Engineer: The target is a bacterial polymerase nucleotidyl transferase domain-containing protein, with this sequence: MVSNKNDIIMFLQTHKDEMAQRFGVVSVGLFGSYARGEAREDSDIDIAIEIRSKKKSLGNFLGIRRYLEQQLGKTVDLGIESTLKPLAREMVAKEIIHV

The starting binder is a nanobody of 126 residues: QVQLQESGGGLVQAGGSLRLSCAASGRTFSDLSMGWYRQAPGKEREFVALIDRGGITYYADSVKGRFTISRDNAKNTVYLQMNSLKPEDTAVYYCAAFDEEDEDWFTGFGPNYKYWGQGTQVTVSS

What does the site look like?

Analyst: All structures and binding effects here are computed, and none is measured. Numbering runs sequentially along each chain, with no antibody scheme. The target site includes helical residues such as Leu58, Phe61 and Leu62, a strand from Asp77 to Ile80, and loop residues including Phe31, Lys56, Ser57, Leu84 and Lys85. The binder meets it mainly through its CDR3 loop, with CDR2 lying against the helical part.

Engineer: The first trial is W105S, in the binder's CDR3. What happens?

Analyst: Predicted binding is greatly reduced. Binder Trp105 rests against target Lys56, Ser57 and Leu58, whereas the serine variant has no reliably placed complex. A small polar side chain probably cannot replace the broad surface of the indole ring. The start remains the incumbent, meaning the best design so far.

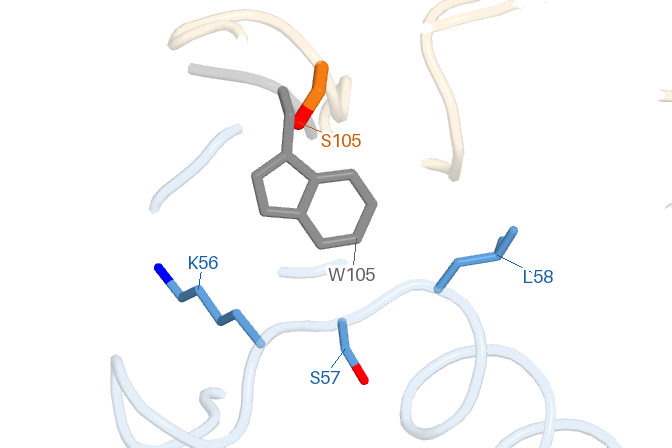
W105S beside target Lys56, Ser57 and Leu58, with the old side chain gray, the new one orange and target residues blue. Throughout, dashed lines are the polar contacts of just the one model drawn; the discussion ignores those that don't recur across predictions.

Engineer: What about T107D together with G108V, both in CDR3?

Analyst: The pair is computed to be strongly unfavorable. In the incumbent, Thr107 touches target Lys85, and the Gly108 backbone hydrogen-bonds to target Ile80 and Thr83. The variant's binding geometry is uncertain. A branched valine may obstruct that close backbone approach, but this trial cannot separate the two changes.

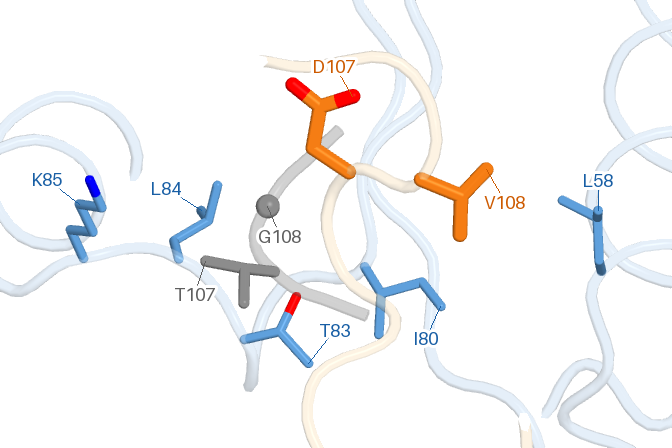
T107D and G108V laid onto the earlier design's pose, near target Ile80, Thr83 and Lys85.

Engineer: And G108F alone?

Analyst: It is predicted to diminish binding sharply. No dependable pose emerges, so the fate of the hydrogen bonds to target Ile80 and Thr83 is unknown. Glycine fits tight spaces and adopts backbone angles that other residues resist, and either property could matter here.

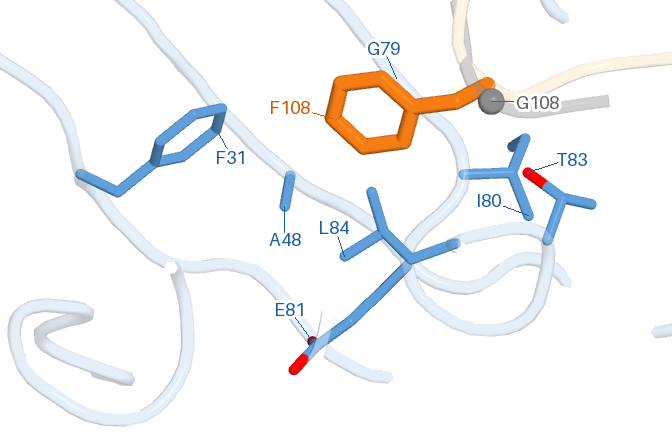
G108F with target Phe31, Gly79, Ile80, Thr83 and Leu84.

Engineer: How does T107E fare?

Analyst: This change is expected to enhance affinity, and it enters the incumbent. Binder Glu107 lies against target Lys85, as the threonine does. A longer, negatively charged side chain plausibly suits the positive lysine, although no salt bridge appears in this model.

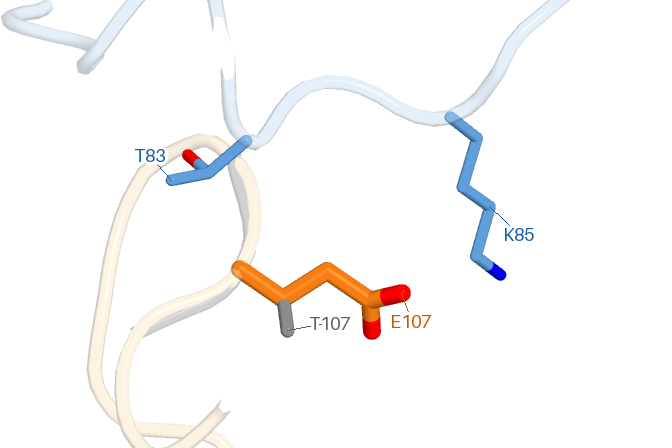
T107E beside target Thr83 and Lys85.

Engineer: What does Y113F do, further along CDR3?

Analyst: Predicted binding is essentially unchanged. Neither tyrosine nor phenylalanine keeps up any contact with the target here, so removing the hydroxyl seems to matter little. The incumbent retains Tyr113.

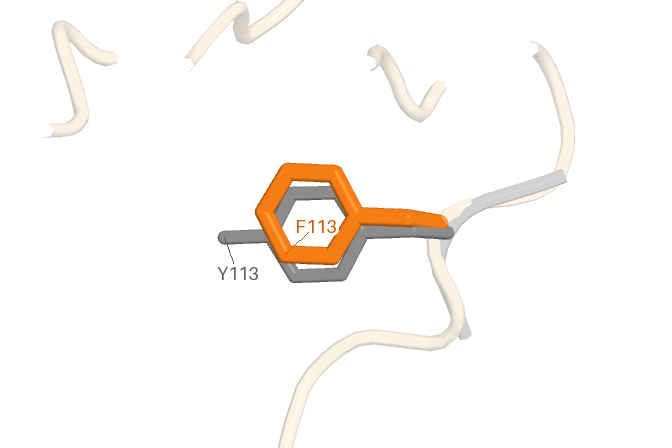
Y113F, with no target residue near enough to be drawn.

Engineer: Next is E107Y. What is the result?

Analyst: It is computed to be highly unfavorable, so Glu107 stays. Tyrosine still touches target Lys85, and the contacts alone do not explain the drop. Losing the negative charge may contribute, as may fitting a bulky ring beside the closely held binder Gly108.

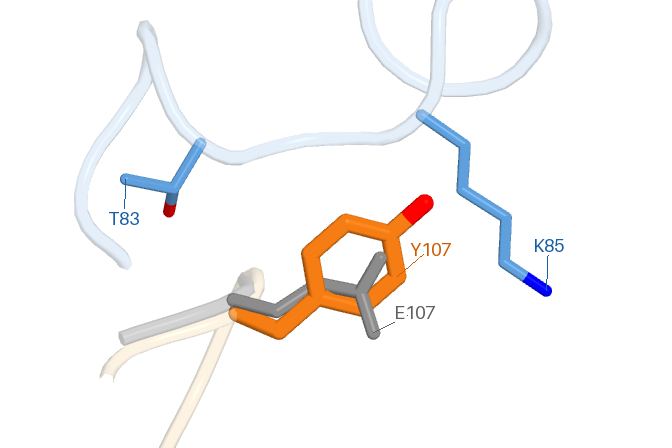
E107Y next to target Thr83 and Lys85.

Engineer: Over in CDR2, what about Y58V?

Analyst: Predicted binding is improved, and Val58 joins Glu107 in the incumbent. Both the old and the new binder residue sit against target Leu62. The aromatic ring is evidently dispensable, and a smaller side chain may fit more comfortably against this helix.

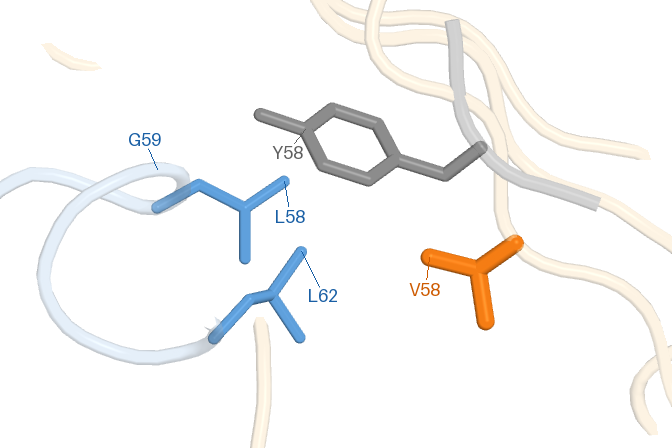
Binder change Y58V with target Leu58, Gly59 and Leu62.

Engineer: How does P111L, in CDR3, compare?

Analyst: It is expected to reduce affinity substantially. Proline and leucine both only graze target Leu58, but elsewhere binder Phe106 loses its contact with target Thr83. Proline restricts the backbone, so it may hold the loop in a shape that positions its neighbors.

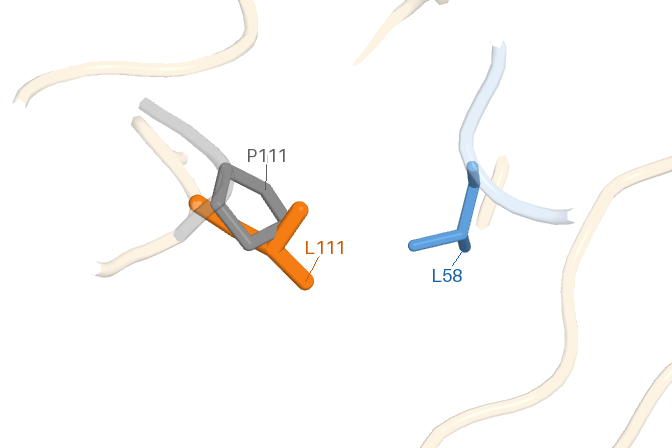
P111L near target Leu58.

Engineer: And E100D, in the same loop?

Analyst: Predicted binding is greatly reduced. Binder Glu100 hydrogen-bonds to the backbone of target Leu58, while aspartate merely brushes target Lys56, Ser57 and Leu58. A contact gained between binder Phe98 and target Leu58 does not compensate. The charge is the same, so the likely problem is reach: aspartate is one methylene shorter.

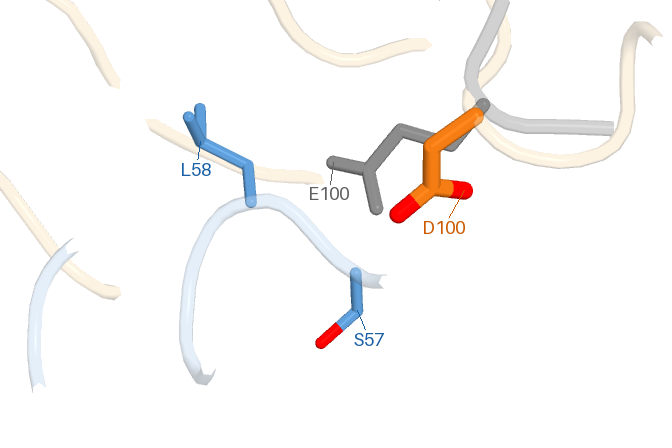
E100D beside target Ser57 and Leu58.

Engineer: What does G108F do now that the incumbent carries Val58 and Glu107?

Analyst: The change is computed to be strongly unfavorable here too. Glycine's backbone bonds to target Ile80 and Thr83 give way to a complex that cannot be placed with confidence. The two accepted changes apparently do nothing to accommodate the ring.

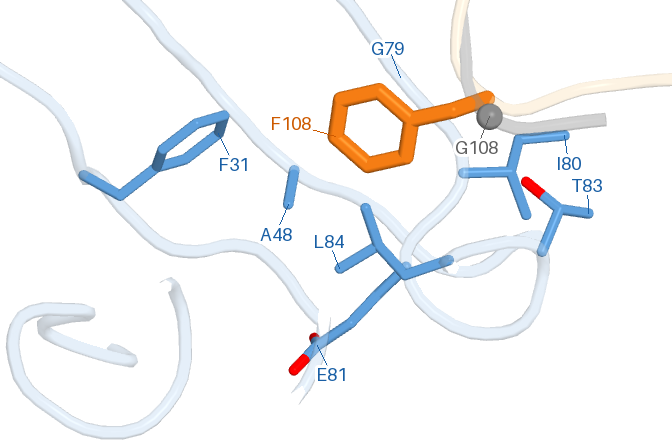
G108F among target Phe31, Ala48, Ile80, Glu81 and Thr83.

Engineer: Suppose V58L comes with G108M?

Analyst: Together they are predicted to diminish binding severely. The incumbent has Val58 against target Leu62 and Gly108 bonded to target Ile80 and Thr83, but the variant offers no trustworthy geometry for comparison. The G108F results make methionine the suspect, though leucine's own effect is unknown. Neither change is kept.

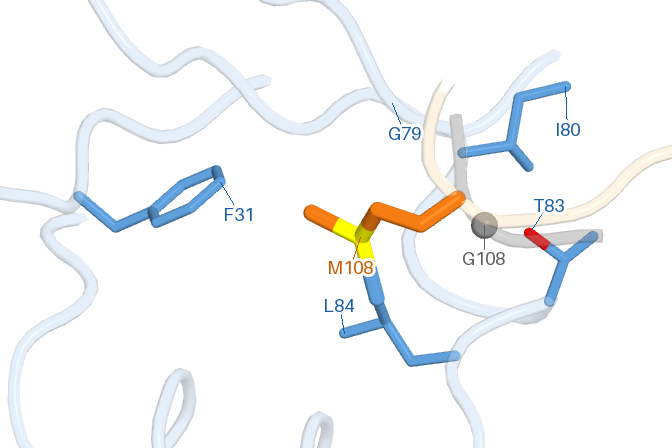
G108M with target Phe31, Gly79, Ile80, Thr83 and Leu84.

Engineer: Suppose V58D comes with Y113F?

Analyst: This pair is predicted to boost binding, and both changes pass into the incumbent. Binder Asp58 keeps the contact with target Leu62 and adds a salt bridge to target Arg65. Elsewhere, binder Ile56 gains contact with target Gly59, and binder Phe98 and Pro111 with target Leu58. Binder position 113 still has no lasting contact. Since Y113F alone is neutral in an earlier incumbent, the aspartate and its charge pairing probably account for the gain.

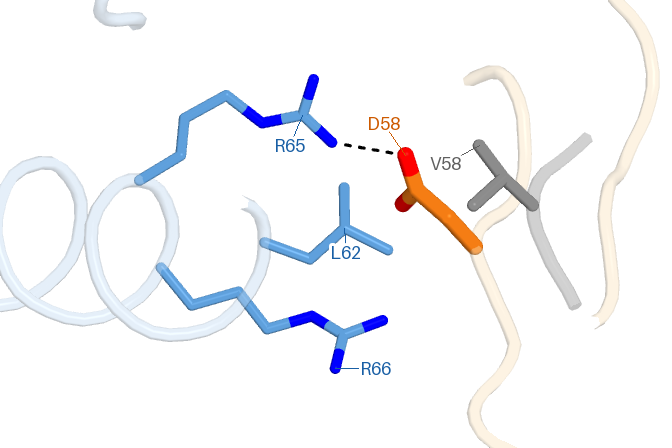
V58D beside target Leu62, Arg65 and Arg66.

Engineer: With Asp58 and Phe113 in place, how does G108F fare?

Analyst: It is expected to reduce affinity greatly. This time there is a pose to interpret. Binder Phe108 touches target Phe31, Ala48, Gly79, Ile80, Glu81 and Leu84, and keeps glycine's hydrogen bonds except the one to the Thr83 backbone. However, binder Glu100 loses its bond to target Leu58, while binder Phe106 and Glu107 part from target Thr83 and Lys85, respectively. The ring seems to find room by displacing the rest of CDR3, so added contact at one position can accompany a poorer interface overall.

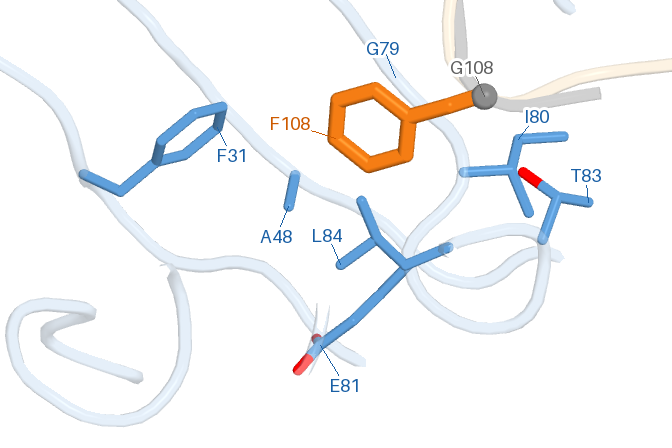
G108F with target Phe31, Ala48, Gly79, Ile80, Glu81, Thr83 and Leu84.

Engineer: What follows from E107S plus F109G in CDR3?

Analyst: Predicted binding is reduced by a wide margin. Serine trades the contact with target Lys85 for a hydrogen bond to the backbone of target Thr83. Binder Phe109 lies across target Phe31, Asp77, Leu78, Gly79 and Leu84, whereas glycine only skims target Phe61, Leu78 and Gly79. Uncovering that largely hydrophobic patch is probably costly, but neither change is tested alone, so the blame cannot be divided.

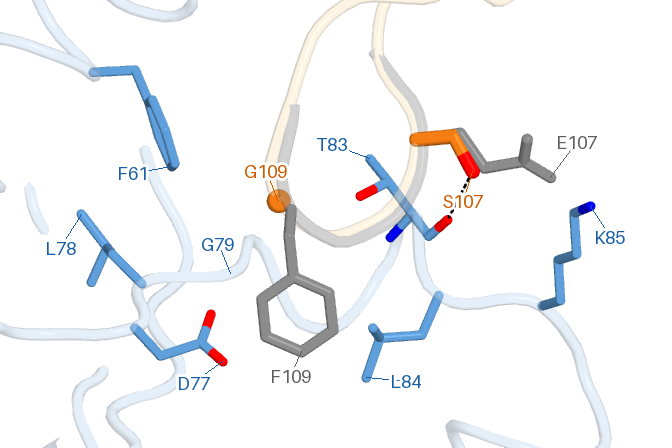
E107S and F109G near target Phe61, Leu78, Gly79, Thr83 and Lys85.

Engineer: What is the effect of E100R?

Analyst: It is computed to be unfavorable. Glutamate both touches target Leu58 and hydrogen-bonds to its backbone, while arginine just leans on target Ser57. Arginine has length, but its side chain cannot accept a hydrogen bond from a backbone amide. Taken with E100D, this suggests that the position needs both reach and an acceptor.

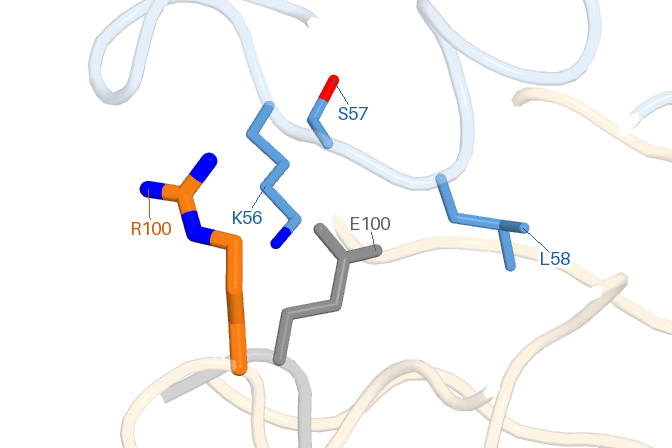
E100R beside target Lys56, Ser57 and Leu58.

Engineer: And W105M?

Analyst: Methionine is predicted to diminish binding sharply. Of tryptophan's target partners, Lys56, Ser57 and Leu58, it retains only Ser57. Binder Phe106 also picks up that serine, and binder Glu107 switches from simple contact to a salt bridge with target Lys85, without making up the loss. As both serine and methionine fall far short, the broad, flat ring is probably what this surface favors.

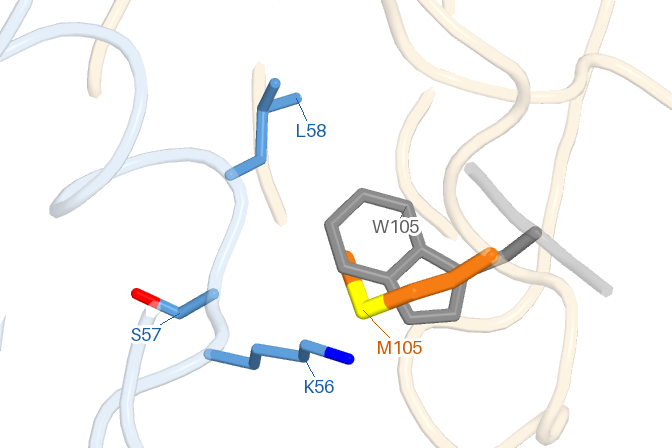
W105M with target Lys56, Ser57 and Leu58.

Engineer: How do E100F and G108Y fare together in CDR3?

Analyst: They are expected to reduce affinity greatly, so the incumbent stays as it is. Binder Glu100 hydrogen-bonds to the backbone of target Leu58, and binder Gly108 to target Ile80 and Thr83, but with both rings in place it is unclear how the nanobody sits. Phenylalanine lacks glutamate's hydrogen-bond acceptor, and tyrosine probably crowds position 108 as phenylalanine seems to there. Either change could be responsible, or both.

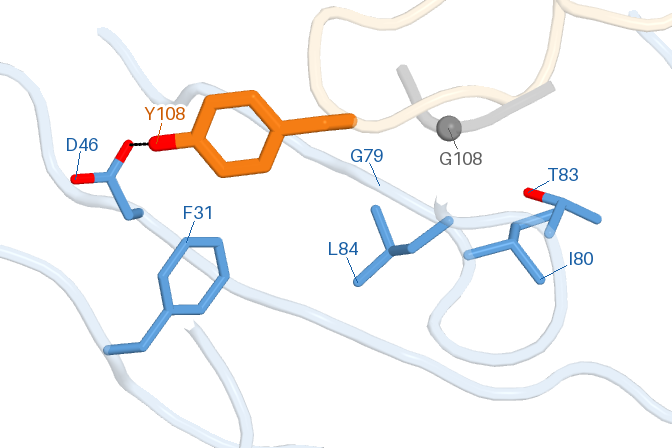
G108Y with target Phe31, Asp46, Gly79, Ile80, Thr83 and Leu84.

Engineer: Which design is best overall?

Analyst: It is the incumbent carrying Y58D, T107E and Y113F relative to the start. Its predicted binding is greatly improved over the starting design, and its interface is modelled with confidence.

Its sequence is: QVQLQESGGGLVQAGGSLRLSCAASGRTFSDLSMGWYRQAPGKEREFVALIDRGGITDYADSVKGRFTISRDNAKNTVYLQMNSLKPEDTAVYYCAAFDEEDEDWFEGFGPNFKYWGQGTQVTVSS

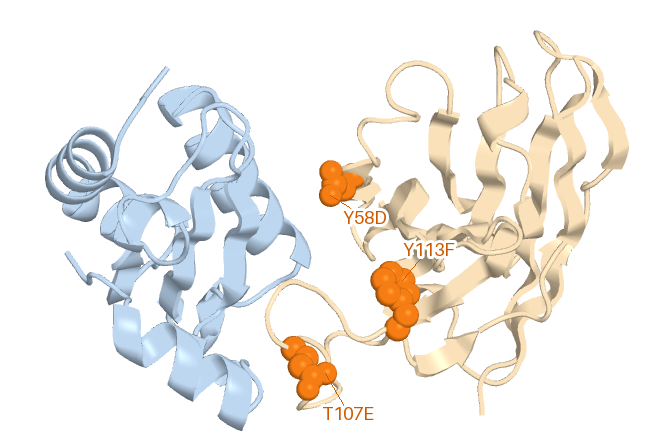
The whole final complex, with the target pale blue, the binder pale orange and the side chains that differ from the start as orange spheres.

Engineer: So what does this target want from a binder?

Analyst: The predictions favor a CDR3 that combines aromatic packing with a close backbone approach. Binder Trp105 covers target Lys56 to Leu58, binder Phe106 meets target Phe61, Ile80 and Thr83, and binder Phe109 lies over the target strand. Among these rings, position 108 is best left as glycine, bonded to target Ile80 and Thr83. Binder position 100 favors glutamate, which reaches the backbone of target Leu58, and position 111 favors proline, probably for loop shape.

They also favor acidic side chains facing the target's basic ones: binder Asp58 by target Arg65, and binder Glu107 by target Lys85. Binder position 113 accepts tyrosine or phenylalanine. The changes to avoid, on these predictions, are adding a bulky side chain at 108, placing tyrosine at 107 or leucine at 111, shortening Glu100 or reversing its charge, and removing the ring from Trp105 or, less certainly, from Phe109.